# Nanobody substitutions against a Lactobacillus DUF3850 protein

The site on this DUF3850 domain-containing protein from Lactobacillus posed a problem of mixed chemistry. Its strands placed aromatic and aliphatic side chains among charged ones, so a binder had to cover nonpolar surface without cutting polar groups off from water or a partner. All structures and changes in binding described here were predicted rather than measured.

Target sequence: MEKKTRKVLEKPRGVHILKIQPEYFRAQAEGKKNFEIRKNDRNFNVGDELWLREYDPKAEAYTENSLVVKVTYITSYMQQKDYVVLGTKLEAFVCSRCHDECEPEETTKLSNGEYICDFCKFILKEDEQ

Starting nanobody: EVQLVESGGGLVQPGGSLRLSCAASGFTIRNYIMGWFRQAPGQEREFVALIVGSGSIRDYSDSARGRFTISRDNAKNTVYLQMNSLKPEDTGVYFCAALDYRGDPLPEDFQYWGQGTQVTVSS

In silico complex, binder last:
Amino acid sequence: MEKKTRKVLEKPRGVHILKIQPEYFRAQAEGKKNFEIRKNDRNFNVGDELWLREYDPKAEAYTENSLVVKVTYITSYMQQKDYVVLGTKLEAFVCSRCHDECEPEETTKLSNGEYICDFCKFILKEDEQ
Amino acid sequence: EVQLVESGGGLVQPGGSLRLSCAASGFTIRNYIMGWFRQAPGQEREFVALIVGSGSIRDYSDSARGRFTISRDNAKNTVYLQMNSLKPEDTGVYFCAALDYRGDPLPEDFQYWGQGTQVTVSS
């Protein structure tokens, strides 16, 4: 199975690295949540990517899970001062085993909560044999 | 032994280009956040660019965005920084650095550092 990698972005744009708690990570991952409400301390712009890294506040540490969303819309309408609503579109998961981005349709959620790409899923299947 | 070795620095005129390389040995860069930092005399090291995984996730400082491109070749275990439209304020020592994937990408948290390569932009 040939490993598929994402196309490199053609033009400059911002990538913002943000923590996300497990509940909200899951909602983004499952397509139930397509927005982020954040303090605009990063000068967010439409077209920017958010690298949402799952952070477990009990462990005070990141997990292996993360995903990338693209900012599609921004509004401060009816928000507290300095806060914005960012409309988001899921672009990719980051495989918890190989750490490469993978298309959502080529990503599997394991029973232990990890998200892995088709390549790493194939490797796991080979090891079971 | 872990090593990061930068090369490709030099003297260039304003508006010119340079390509920096960072060859890693003793570890596989695939599982690390790789970054470039720079330091002018008397200044703190400042973030320039970072790259994660096969290169789909990249971030740049405001001063680098649109002019610099970070890339990596995992097969050669090497990271690159293509610097275009160079300005005198880009002058400094450029360091390659590596951070475990699960770390915060802050200068003080990067675990491995190269010796640096000098970039001088002057007429």

Residues were numbered sequentially along each chain, not by an antibody scheme. In the starting model, the binder's CDR2 lay across target I17, W51, V68 and E101, while CDR3 reached target W51, R53, Y62 and E64. Each variant was made from the running best and compared with it.

## 1. S54G

The substitution evaluated was S54G in CDR2, and the result was a looser predicted binder than the starting design. Binder S54 had hydrogen-bonded to target D100 through both backbone and side chain, whereas the glycine variant could not be placed reliably. Losing the hydroxyl may have removed an anchor that this design needed, and the starting design stood.

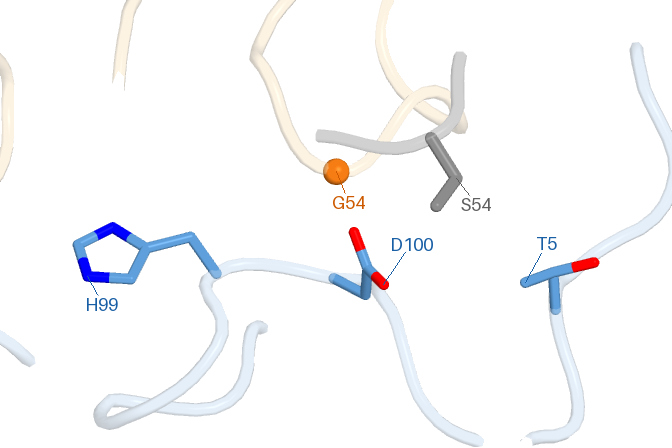
S54G laid onto the earlier pose near target T5, H99 and D100, with the old side chain gray, the new residue orange and target residues blue. These views use one predicted model apiece and draw its polar contacts as dashes; the description keeps to bonds found in a majority of the models.

## 2. G53A

The CDR2 variant G53A was classed as reducing predicted affinity and was dropped. Binder G53 had only grazed target H99 and D100, yet with alanine no dependable complex emerged. The loop may have lacked room for a methyl group, or needed backbone angles that glycine adopts most easily.

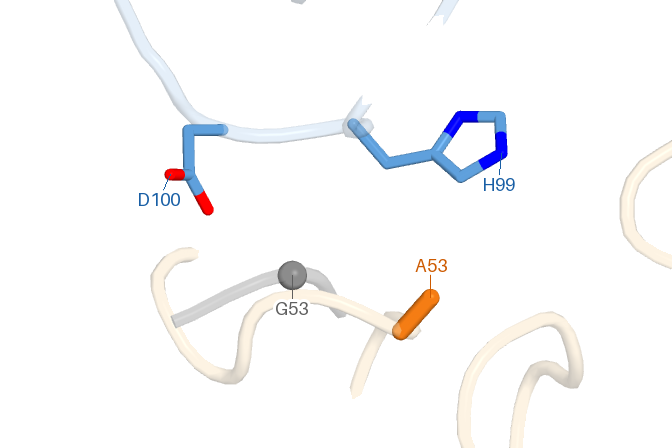
G53A beside target H99 and D100.

## 3. D59F

With D59F in CDR2, binding was predicted to be compromised. Binder D59 had rested against target V15, and the variant's placement was uncertain. Although phenylalanine might seem a better neighbour for valine, its ring may have been too bulky here. Aspartate stayed.

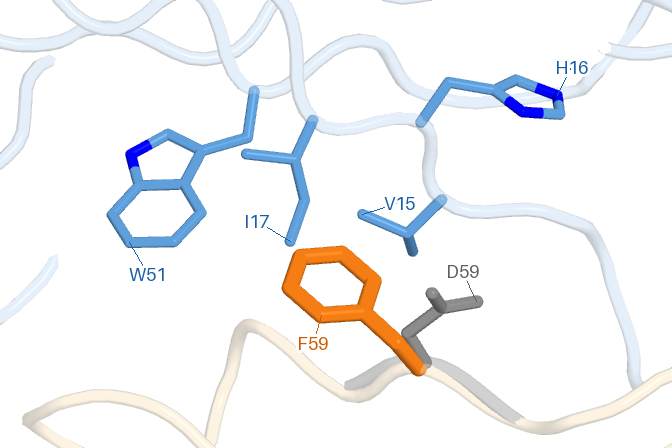
D59F laid onto the earlier pose, with target V15, H16, I17 and W51.

## 4. R102L

Evaluating R102L in CDR3 gave a tighter predicted binder, which became the running best. Binder R102 had formed a salt bridge with target E64; leucine instead lay against that residue, and binder S54 gained packing against target D100. Exposed salt bridges often yield little because water competes for both charges, so closer packing plausibly outweighed the loss.

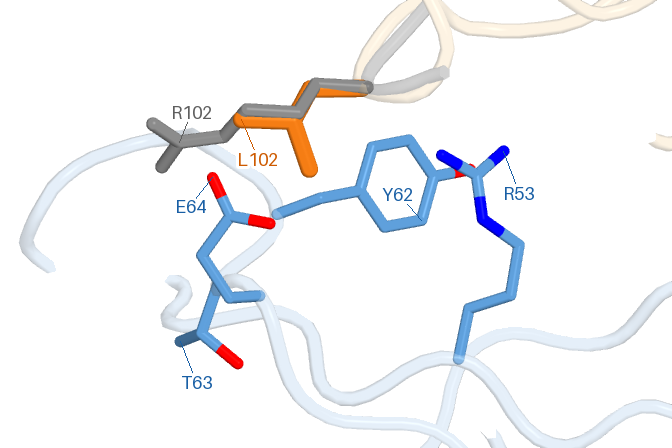
R102L with target R53, Y62, T63 and E64.

## 5. V52N

V52N in CDR2 was classed as sharply reducing predicted affinity and was discarded. Binder V52 had sat against target W51, and the asparagine variant found no convincing binding arrangement. An amide beside the indole ring probably gave up water without gaining hydrogen bonds in return.

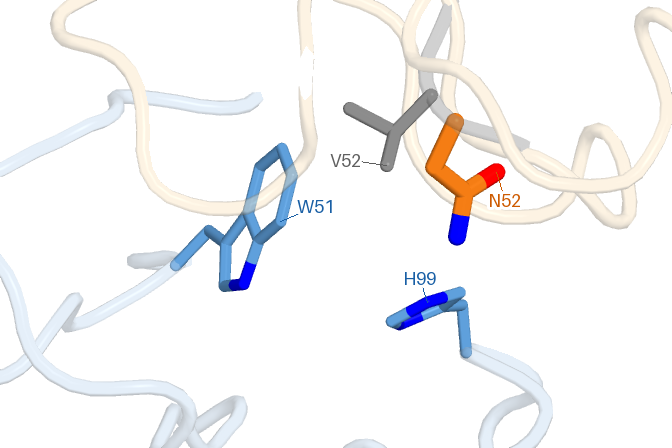
V52N beside target W51 and H99.

## 6. G103E

With G103E in CDR3, binding was expected to be severely compromised. The backbone of binder G103 had hydrogen-bonded to target R53, but the variant's contacts could not be assigned with confidence. Repulsion from nearby target E64 was one possible cause. The running best kept glycine.

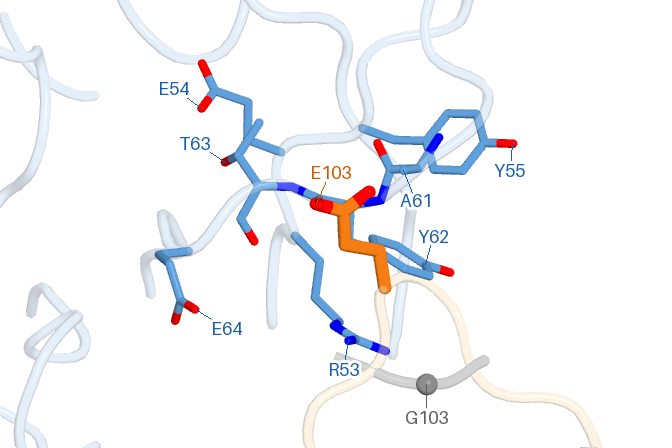
G103E laid onto the earlier pose, with target residues including R53, Y55, Y62 and E64.

## 7. P105Y

The next substitution, P105Y in CDR3, produced a far looser predicted binder than the running best and was rejected. Binder P105 had leaned on target I17, while the tyrosine variant had no well-defined position on the target. Proline may have held the loop in shape, or its compact ring may have fitted where tyrosine could not.

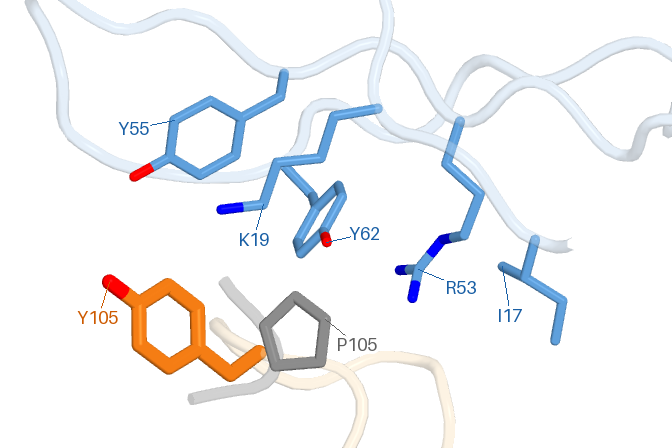
P105Y among target I17, K19, R53, Y55 and Y62.

## 8. D109N

The CDR3 variant D109N was classed as enhancing predicted affinity and was carried forward alongside R102L. Neither aspartate nor asparagine kept steady contact with the target, and a hydrogen bond from binder N31 to target H99 disappeared. The contacts did not explain the gain, though removing a negative charge may have acted indirectly.

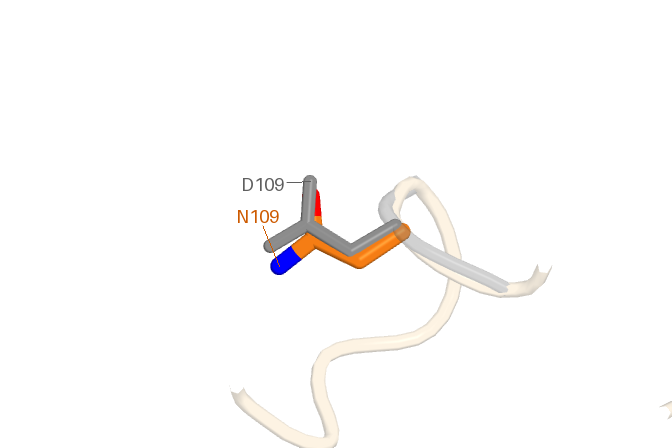
D109N, with no target residue close enough to be drawn.

## 9. G53P

With G53P in CDR2, modelled binding was impaired, so glycine stayed. Binder G53 had brushed target H99 and D100; proline brushed only H99, and the backbone hydrogen bond between binder R58 and target V15 was lost. Together with G53A, this suggested that the loop's shape depended on glycine.

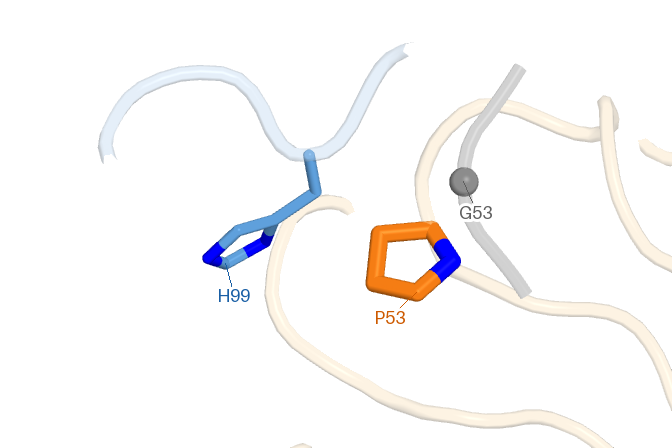
G53P beside target H99.

## 10. S56F

When S56F in CDR2 was evaluated, the variant was predicted to bind about as tightly as the running best. Binder S56 had touched target V8 and hydrogen-bonded to target E101. Phenylalanine instead spread over target W51, V68, V94 and E101, but binder I57 lost its packing against E101 and binder R58 its backbone bond to target V15. Gains and losses apparently cancelled, and serine was retained.

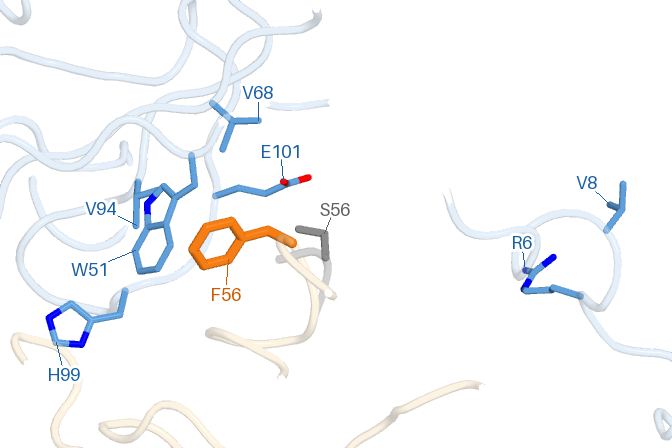
S56F with target residues including V8, W51, V68, V94 and E101.

## 11. D104Y

D104Y in CDR3 was computed to be affinity-reducing and was not kept. Binder D104 had made a salt bridge with target K19, besides hydrogen-bonding to and resting against target Y62. Tyrosine contacted target I17 and Y62 and hydrogen-bonded to the I17 backbone. These contacts seemingly did not repay the loss of aspartate's charge pairing and its bond to Y62.

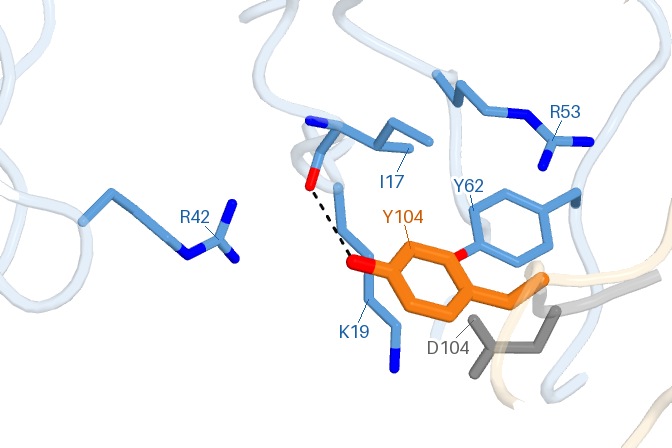
D104Y with target I17, K19, R42, R53 and Y62.

## 12. I57F

With I57F in CDR2, binding was predicted to suffer badly, and isoleucine stayed. Binder I57 had nestled among target W51, V68 and E101, with a backbone hydrogen bond to E101. No trustworthy complex was obtained with phenylalanine. Since both residues are nonpolar, the likely problem was the size and flat shape of the ring.

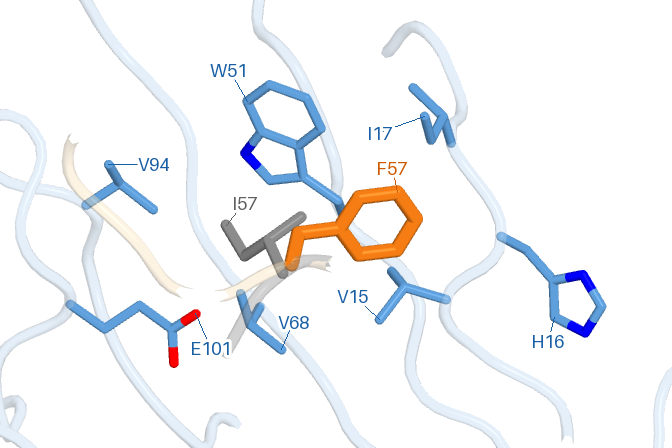
I57F laid onto the earlier pose, with target residues including I17, W51, V68 and E101.

## 13. V52A

Evaluating V52A in CDR2 gave about as tight a predicted binder as the running best, which kept valine. Alanine still met target W51, as valine had. Set beside V52N, this suggested that nonpolar character mattered more here than the full bulk of valine.

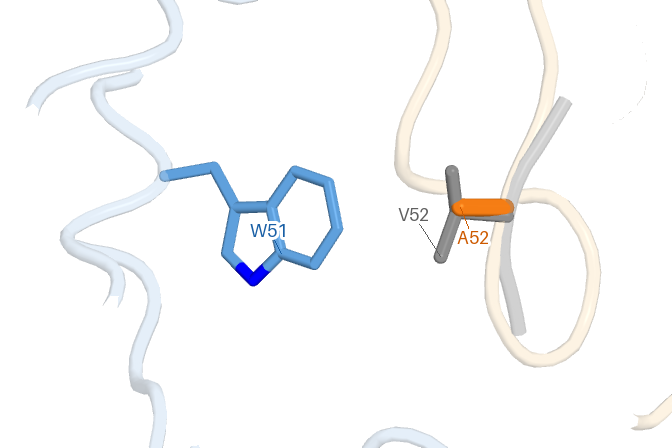
V52A beside target W51.

## 14. S54G

S54G, now made alongside R102L and D109N, was classed as enhancing predicted affinity and joined the running best. In this background, binder S54 had only skimmed target H99, D100 and E101, and glycine made similarly light contact with target C98, H99 and D100. Unlike in the starting design, serine had no hydrogen bonds to D100 to lose. That may explain the reversal, with glycine letting the loop settle, although the contacts showed no clear source of gain.

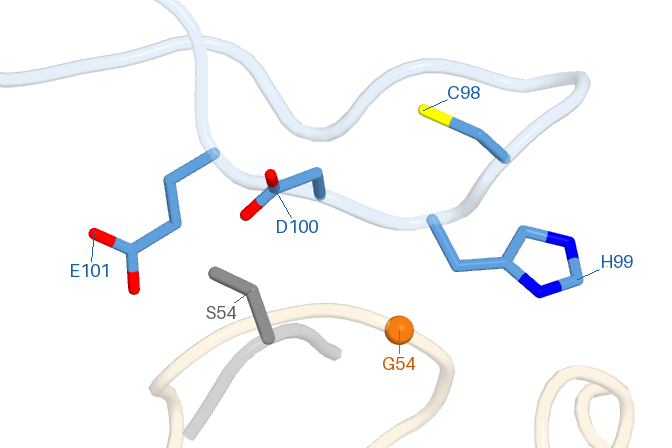
S54G with target C98, H99, D100 and E101.

## 15. G103K

With G103K in CDR3, predicted binding was essentially untouched, and glycine was retained. Lysine preserved the backbone hydrogen bond to target R53. The position could therefore hold a long side chain, which pointed to charge as the trouble with G103E, although the two were tried in different backgrounds.

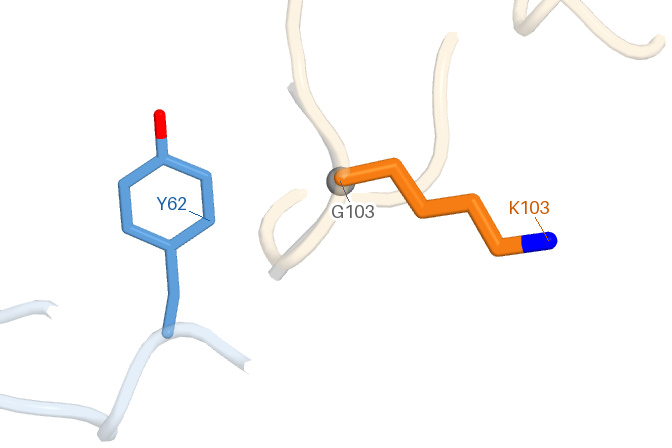
G103K beside target Y62.

## 16. R30H

The substitution evaluated was R30H in CDR1, and it gave a looser predicted binder than the running best. The backbone of binder R30 had hydrogen-bonded to target H99. Histidine bonded instead to the backbone of target C98, and binder G54 gained a backbone bond to H99. This exchange did not clearly account for the decline. Arginine stayed.

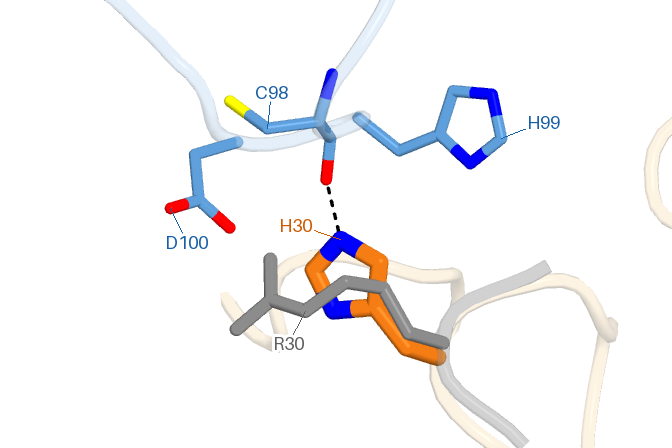
R30H with target C98, H99 and D100.

## The overall best design

The best design combined S54G, R102L and D109N. Its predicted binding was far better than that of the starting nanobody, and its interface was modelled with confidence.

Final sequence: EVQLVESGGGLVQPGGSLRLSCAASGFTIRNYIMGWFRQAPGQEREFVALIVGGGSIRDYSDSARGRFTISRDNAKNTVYLQMNSLKPEDTGVYFCAALDYLGDPLPENFQYWGQGTQVTVSS

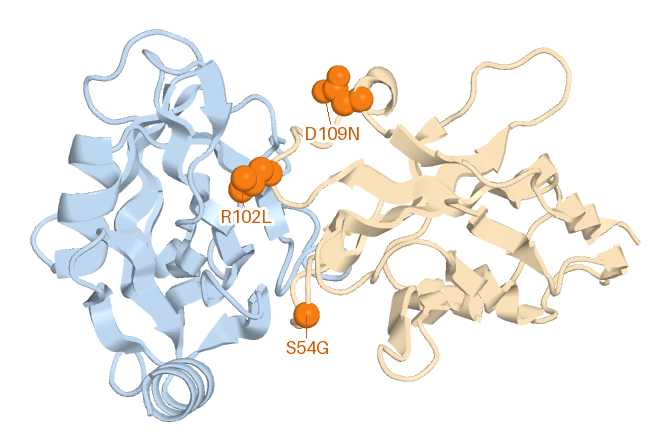
The whole final complex, with the target pale blue, the binder pale orange and side chains that differ from the start as orange spheres.

## What this target wanted from a binder

The modelled interface centred on target W51, covered by binder I33, V52, I57 and Y101, with binder L50 against target I17. Of these, only positions 52 and 57 were varied. The predictions favored a small nonpolar side chain at binder position 52 and isoleucine over phenylalanine at 57.

Around this core, they favored aspartate at binder position 104 beside target Y62, leucine over arginine at 102 against target E64, proline at 105 and arginine over histidine at 30. Backbone hydrogen bonds tied binder Y101 and G103 to target R53, and binder position 56 accepted serine or phenylalanine. Glycine was preferred at 53 and asparagine at 109, while glycine at 54 helped only where serine no longer bonded to target D100.

The predictions argued against a polar amide at binder position 52, a negative charge at 103, and aromatic rings at 57, 59, 104 and 105.